Side-chain substitutions in a minibinder against an actinomycete DUF4440 domain-containing protein

Target sequence: MSADLHEQAEPGGVASAHDGERAVLAVFDATSGAWADGDGAAFAGRYAENATVILPGVHLRGRADIQRSMGDAFAGPLKGSRRVHTPQSIRFVAEDVAVVVTRSATVFPGEDTPPPGRWELATWTFARRDGRWLVETYHSCPAD

Starting 90-residue minibinder: FSAYVFYFIQLHKLGKKFGDSQLIDFIIEYFKKQAKKDKENSEKYLKAAKIAEEYRKDPLKAYYKFLDFVFENRELRKALLEFLKEIAKR

Computed backbone of the complex, before any changes:
């Protein structure tokens, strides 16, 4: 018998968990940066092509829908605003799938911090595809 | 993304469609009507209407100041959702 001298990949190792967490956090930085820049294409580019966004009374389907909706808003009522995300949990339910909860709010020009009623809780699902972490689903509601 | 953000965007769009002052009138009328229907939360509905009136001359600020208060209370959030559904049919 020959023992298979195979390289064991240890799924969920510390290095893998740190790399995934860092990559997911980078998506928040990128989308917050795109928001502050008013860049709808860069914003939507961190969402998967068929990503879904569900909010009370809102159902966006796909990257193109997200880009159109946010791009118009960035040129109008959201001009000069910025978006804050504070991760509450990051769980890797598979090597290439993460579920994240954030407290999130928009800050308008002239404000240092959002008022209490502006905070919402959001659940995000991320998937890694072709080496990139993208948002697959987003769902949020008021924080209370 | 959030419901807050999309309601803010929707109010801006409706303000473009009807005129901001007219939309603010619609908001005030609707929330005063809800105050009569829901006596338990009447003061909250009336305060929301008062905030919208207070900032009438700065409509984007009126919308987000109004939303800041509305989003502190589930009954007001439900009323706003119903308002948006009804006004969209016009």
């Amino acid at each position: 018998m020959s023992a298979d001298l195979h390289e064991q990949a240890e799924p969920g190792g510390v290095a893998s968990a740190h790399d995934g967490e860092r990559a997911v956090l980078a998506v928040f930085d990128a989308t917050s940066g795109a928001w502050a820049d008013g860049d709808g294409a860069a914003f939507a580019g961190r969402y998967a092509e068929n990503a879904t966004v569900i909010l009370p009374g809102v159902h966006l389907r796909g990257r193109a829908d997200i880009q159109r909706s946010m791009g118009d808003a960035f040129a109008g009522p959201l001009k000069g605003s910025r978006r804050v995300h504070t991760p509450q949990s990051i769980r890797f339910v598979a090597e290439d799938v993460a579920v994240v909860v954030t407290r999130s709010a928009t800050v308008f020009p002239g404000e240092d911090t959002p008022p209490p009623g502006r905070w919402e809780l959001a659940t995000w699902t991320f998937a890694r595809r072709d080496g990139r972490w993208l948002v697959e689903t987003y769902h949020s509601c008021p924080a209370d | 993304f959030s419901a807050y953000v999309f309601y803010f965007i929707q109010l801006h769009k409706l303000g473009k469609k009807f005129g901001d002052s007219q939309l603010i009138d619609f908001i005030i009328e609707y929330f005063k009507k809800q105050a009569k229907k829901d006596k338990e939360n009447s003061e909250k509905y009336l305060k929301a209407a008062k905030i919208a009136e207070e900032y009438r001359k700065d409509p984007l600020k009126a919308y987000y100041k109004f939303l800041d208060f509305v989003f502190e209370n589930r009954e007001l959030r439900k009323a706003l959702l119903e308002f948006l559904k009804e006004i969209a049919k016009r």

All structures and changes in binding described here were computed from predicted interfaces, not measured.

The target site included a hydrophobic pocket (F43, V53, M70, Y138), a nonpolar patch (P77, L78, F108) and a more polar region around R118, E120 and P142. The binder placed its N-terminal F1 in the pocket and laid helix 1 across the site, with helices 4 and 5 adding contacts. Each candidate was made from, and compared with, the best design so far, called the parent.

1. F8L with Y64I ranked far higher and became the parent. On helix 1, L8 kept target P77 and F108 but gave up L78, while I64 on helix 4 still met target F108. Binder Y4 lost hydrogen bonds to target R118 and E120. Smaller aliphatic groups may have fitted better around F108, though neither substitution was isolated.

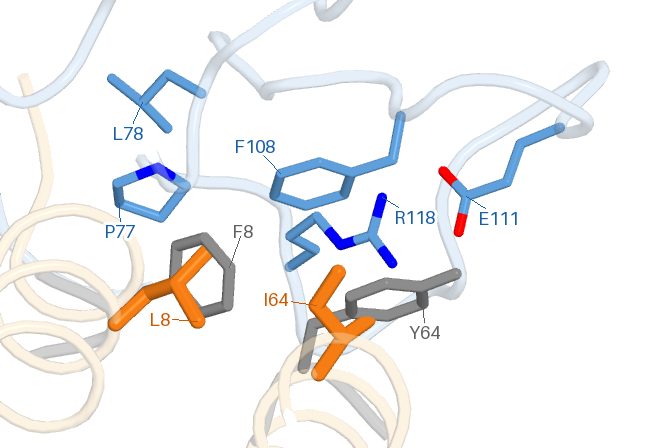
F8L and Y64I near target P77, L78 and F108, with old side chains gray, new ones orange and target residues blue. Here and below, any dashes link polar atoms that lie close in one sampled model; the text follows the consensus of the predictions, so the two can differ.

2. R74E left the ranking about level, and the parent stayed. Reversing this helix 5 charge removed a salt bridge to target D144, while binder Y4 regained its hydrogen bond to target R118. The bridge was perhaps worth little, or its loss was offset.

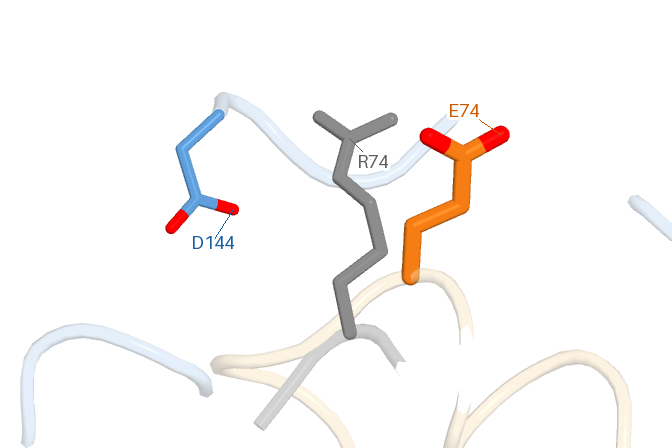
R74E beside target D144.

3. I9W was computed to be unfavorable and was dropped. On helix 1, isoleucine had rested against target A73, and tryptophan also reached S69, D72 and P77. More contact was no advantage here, possibly because the bulky ring suited these partly polar surroundings poorly.

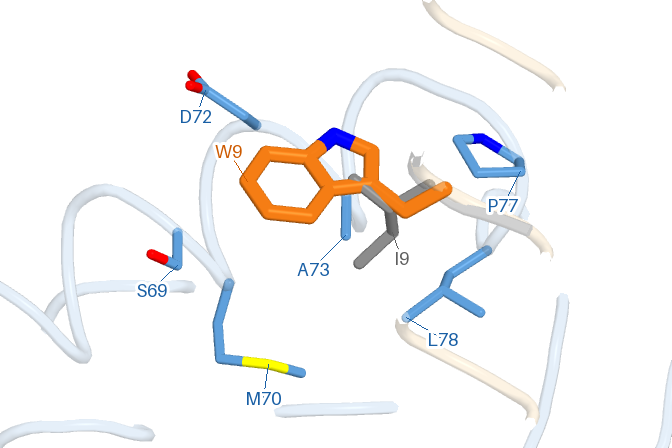
I9W with target S69, D72, A73 and P77.

4. F6Y with L8F was strongly disfavored by the calculation. Y6 on helix 1 kept target V58 but lost L55. F8 recovered target L78, while binder L60 lost target P77. A hydroxyl among nonpolar residues, extra bulk at position 8, or both could have been responsible.

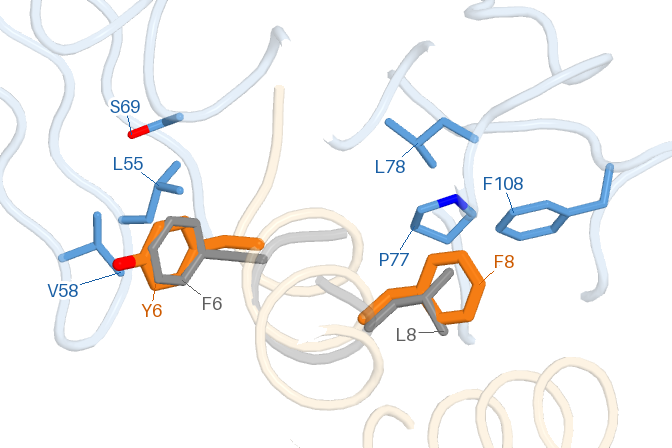
F6Y and L8F with target L55, V58, P77 and L78.

5. F1I with F6Y ranked lower, leaving the parent in place. F1 had contacted much of the target pocket, whereas I1 met only L55 and M70 there, keeping a backbone hydrogen bond to Y138 but not R83. Y6 retained target L55 and V58. The contacts alone could not apportion the cost.

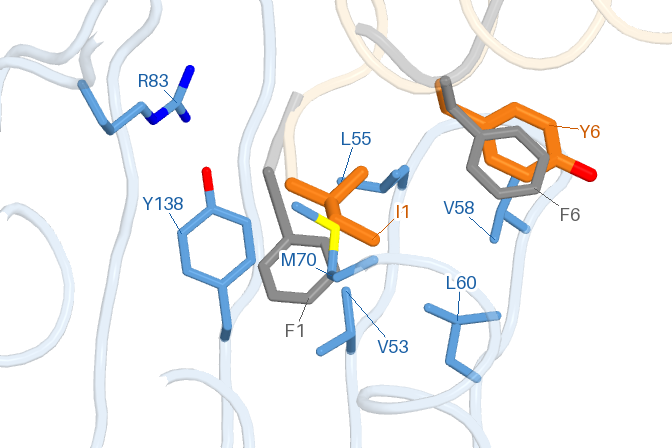
F1I and F6Y with target L55, V58, M70 and Y138.

6. F1I with L80A improved the modelled interface, and both were carried forward. I1 shed the same pocket contacts as before, and position 80 on helix 5 had no stable contact in either form, so the contacts did not explain the gain. The contrast with candidate 5 suggested that Y6 was costly, A80 helpful, or both.

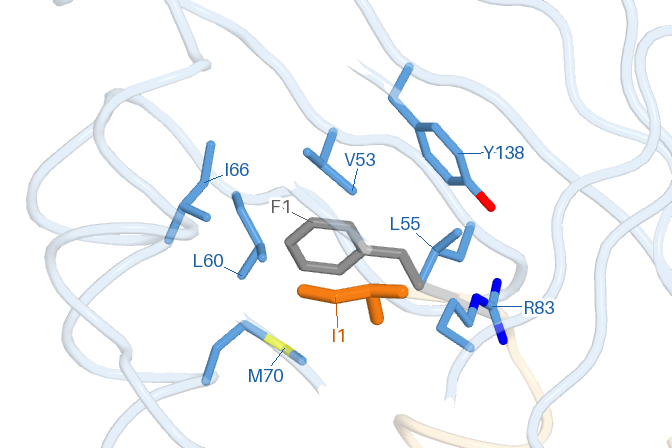
F1I among target V53, L55, M70 and Y138.

7. With I64M and L81T, the modelled interface deteriorated sharply. M64 still lay against target F108, but T81 on helix 5 lost leucine's contact with target G57. The shorter, polar threonine was a plausible cause, although methionine could have contributed.

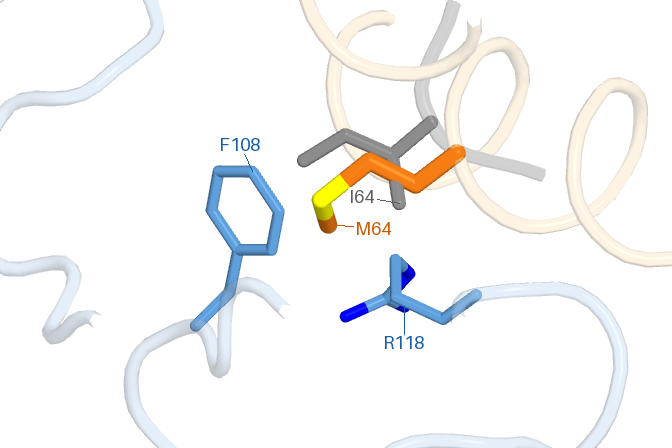
I64M near target F108 and R118.

8. A3Y with L8Y was much less likely to bind, by the model. On helix 1, Y3 extended beyond target P56 to S140, C141 and P142, and Y8 kept target P77 and F108. However, binder V5, I9 and L60 lost target W35, A73 and P77, respectively, suggesting that the added bulk shifted the binder.

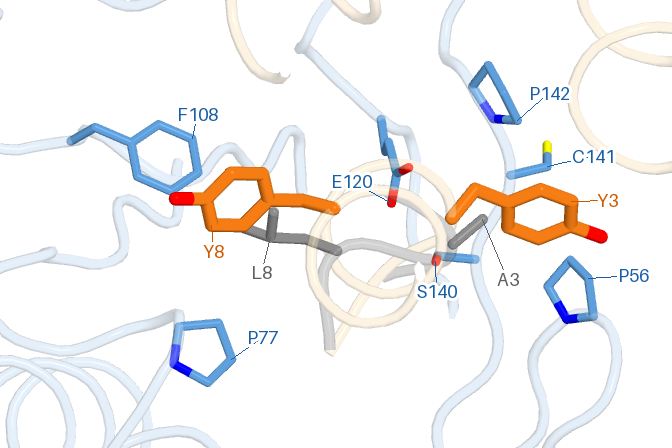
A3Y and L8Y with target P56, P77, F108 and P142.

9. F6M with F71L ranked far lower and was set aside. M6 added target L55 to the existing V58 contact. On helix 4, F71 had rested on target P142, whereas L71 only grazed it and G117, making lost packing there the likelier explanation.

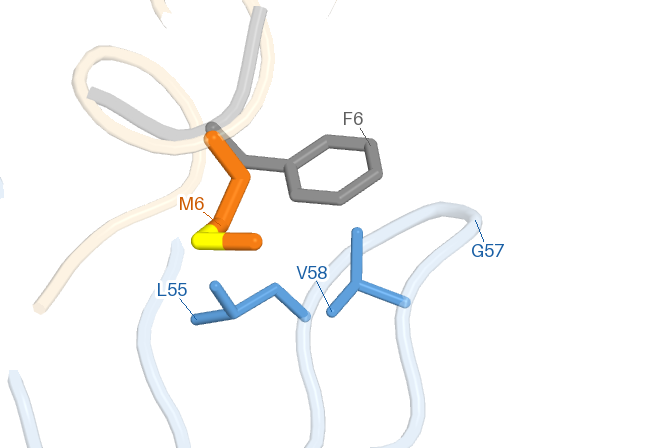
F6M beside target L55, G57 and V58.

10. L8V was disfavored by the calculation. Leucine had sat against target P77 and F108, but valine scarcely reached them. Being a carbon shorter, it was probably too small to span this patch.

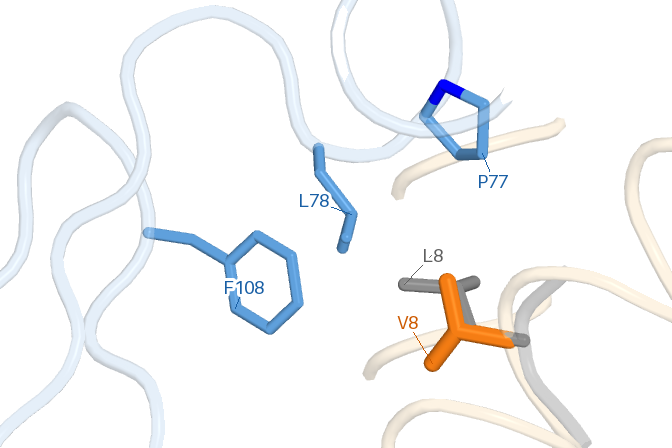
L8V with target P77, L78 and F108.

11. F71L alone was computed to be highly unfavorable. Leucine lost target P142 and only brushed G117, and new hydrogen bonds elsewhere, to target E120 and D144, did not compensate. Aromatic rings stack well on proline, which may explain the preference. This substitution was enough to account for candidate 9.

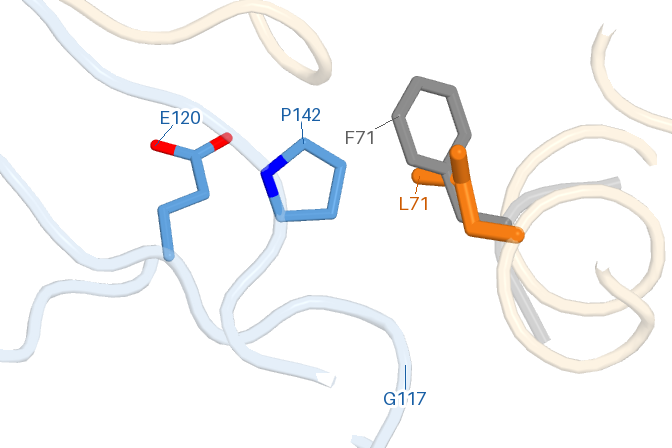
F71L near target G117 and P142.

12. Y4F with E72D ranked lower. On helix 1, F4 kept target F108 and R118, while D72 on helix 4 replaced glancing contacts with a hydrogen bond to the backbone of target G117. These contacts did not explain the decline.

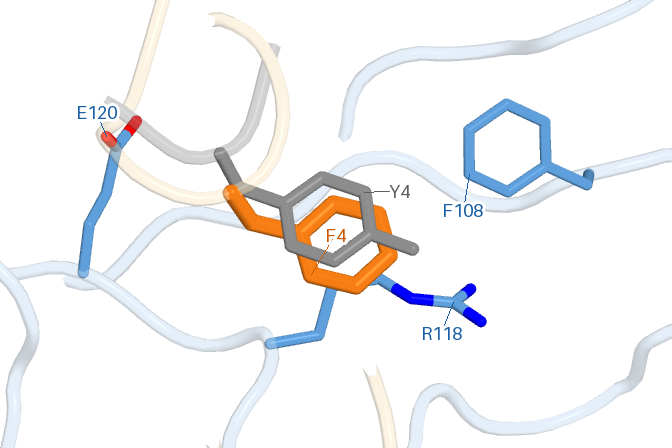
Y4F with target F108, R118 and E120.

13. F6M alone was favored by the calculation and gave the new parent. Both side chains contacted target V58, so no new partner explained the gain. Flexible, nonpolar methionine may have settled against this strand more easily than a rigid ring.

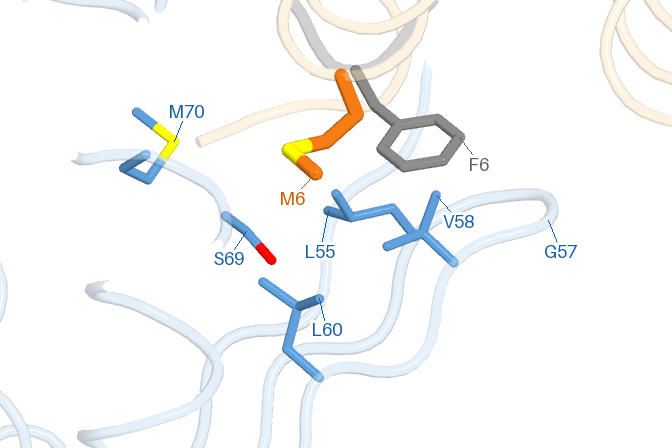
F6M with target L55, V58, L60 and M70.

14. H12K with I64R made little computed difference and was not kept. K12 on helix 1 preserved the contact with target P77, and R64 that with target F108. Their long aliphatic stems could have supplied the packing while the charges stayed in solvent.

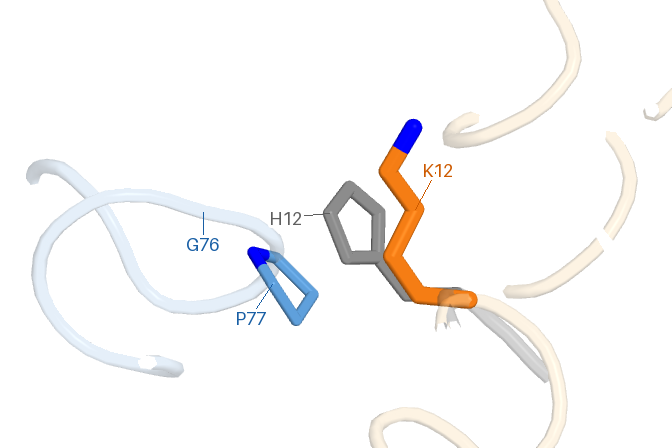
H12K beside target G76 and P77.

15. V5S with L8F made the modelled interface deteriorate greatly. On helix 1, S5 traded nonpolar contact with target W35 and L78 for a hydrogen bond to T106. F8 regained target L78, and binder L60 again lost target P77. Lost hydrophobic burial and crowding were both plausible costs.

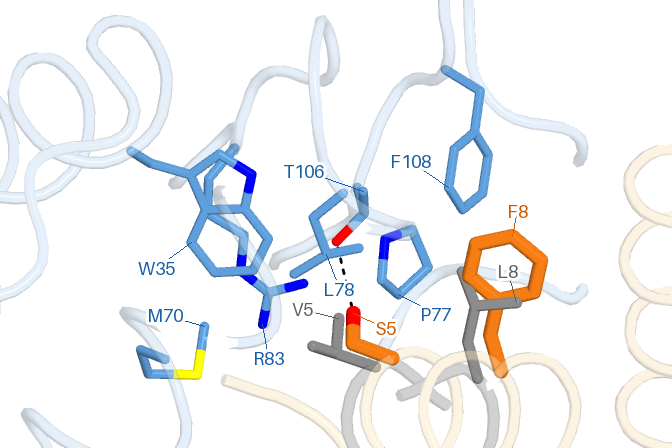
V5S and L8F with target W35, L78, T106 and F108.

16. I1F with L8H ranked far lower. F1 reached more of the target pocket, including Y47 and I66, and H8 added a hydrogen bond to the backbone of target P77. Yet binder L60 lost that proline, as it had whenever a ring replaced L8, hinting at crowding.

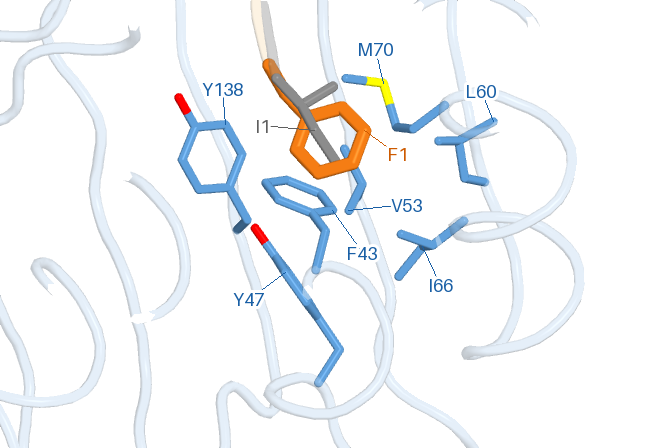
I1F among target F43, Y47, I66 and Y138.

17. Y4W with Y7K was less likely to bind, by the model. W4 kept target F108 and R118, but K7 on helix 1 lost tyrosine's hydrogen bond to the backbone of target P56, and binder L81 lost target G57. A looser hold on that loop may have been the cost.

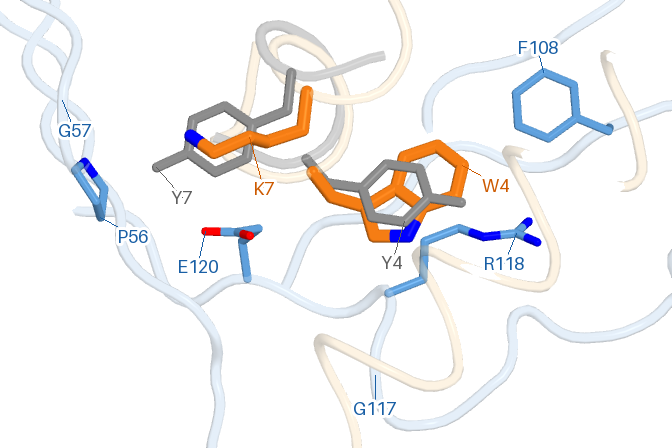
Y4W and Y7K with target P56, G57, F108 and R118.

18. I64R with R77I ranked about level with the parent, which was retained. R64 still met target F108. On helix 5, I77 only skimmed target P142, where arginine had packed, but binder R74 gained contact with that proline, perhaps compensating.

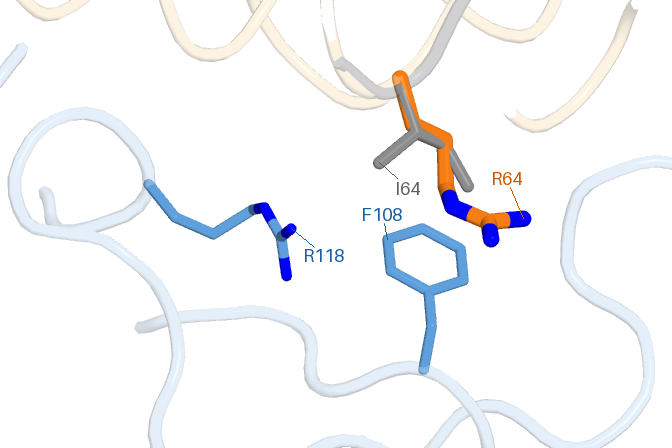
I64R near target F108 and R118.

19. I1F with E72G was computed to be unfavorable. F1 again broadened the pocket contacts, while G72 lost only a faint touch on target P116. The contacts did not explain the result, though glycine may have destabilized helix 4, or the pocket may have preferred isoleucine.

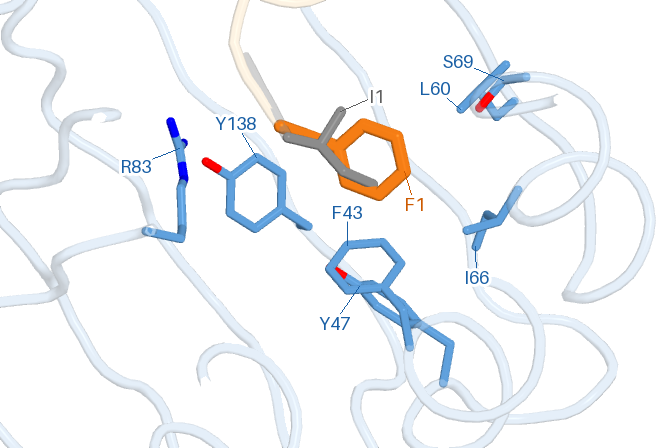
I1F with target F43, Y47, R83 and Y138.

The best design overall was candidate 13, which carried F1I, F6M, F8L, Y64I and L80A. It ranked far higher than the start, and its interface was predicted with confidence.

Final sequence: ISAYVMYLIQLHKLGKKFGDSQLIDFIIEYFKKQAKKDKENSEKYLKAAKIAEEYRKDPLKAYIKFLDFVFENRELRKAALEFLKEIAKR

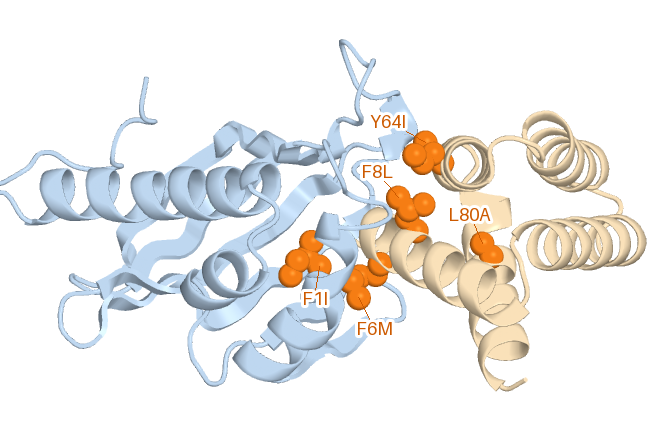
The final complex, with the target pale blue, the binder pale orange and side chains that differ from the start as orange spheres.

The predictions favored a largely nonpolar interface carried by the binder's N-terminus and helix 1, supported by helices 4 and 5. Single substitutions gave the clearest preferences: flexible methionine at position 6 against target V58, medium-sized leucine at 8 against target P77 and F108, isoleucine over tryptophan at 9, and an aromatic ring at 71 against target P142.

Paired substitutions suggested, less firmly, keeping binder I1 in the pocket, a small A3, a hydrophobic V5 by target W35, Y4 by target R118, and Y7 and L81 on the target's P56–G57 loop. Binder positions 12, 64, 74 and 77 appeared to tolerate some changes of charge. The calculation generally disfavored designs with rings at 3 or 8, hydroxyls at 5 or 6, or side chains too short to reach their nonpolar partners at 8, 71 or 81. Extra contacts and hydrogen bonds were not in themselves enough to improve predicted binding.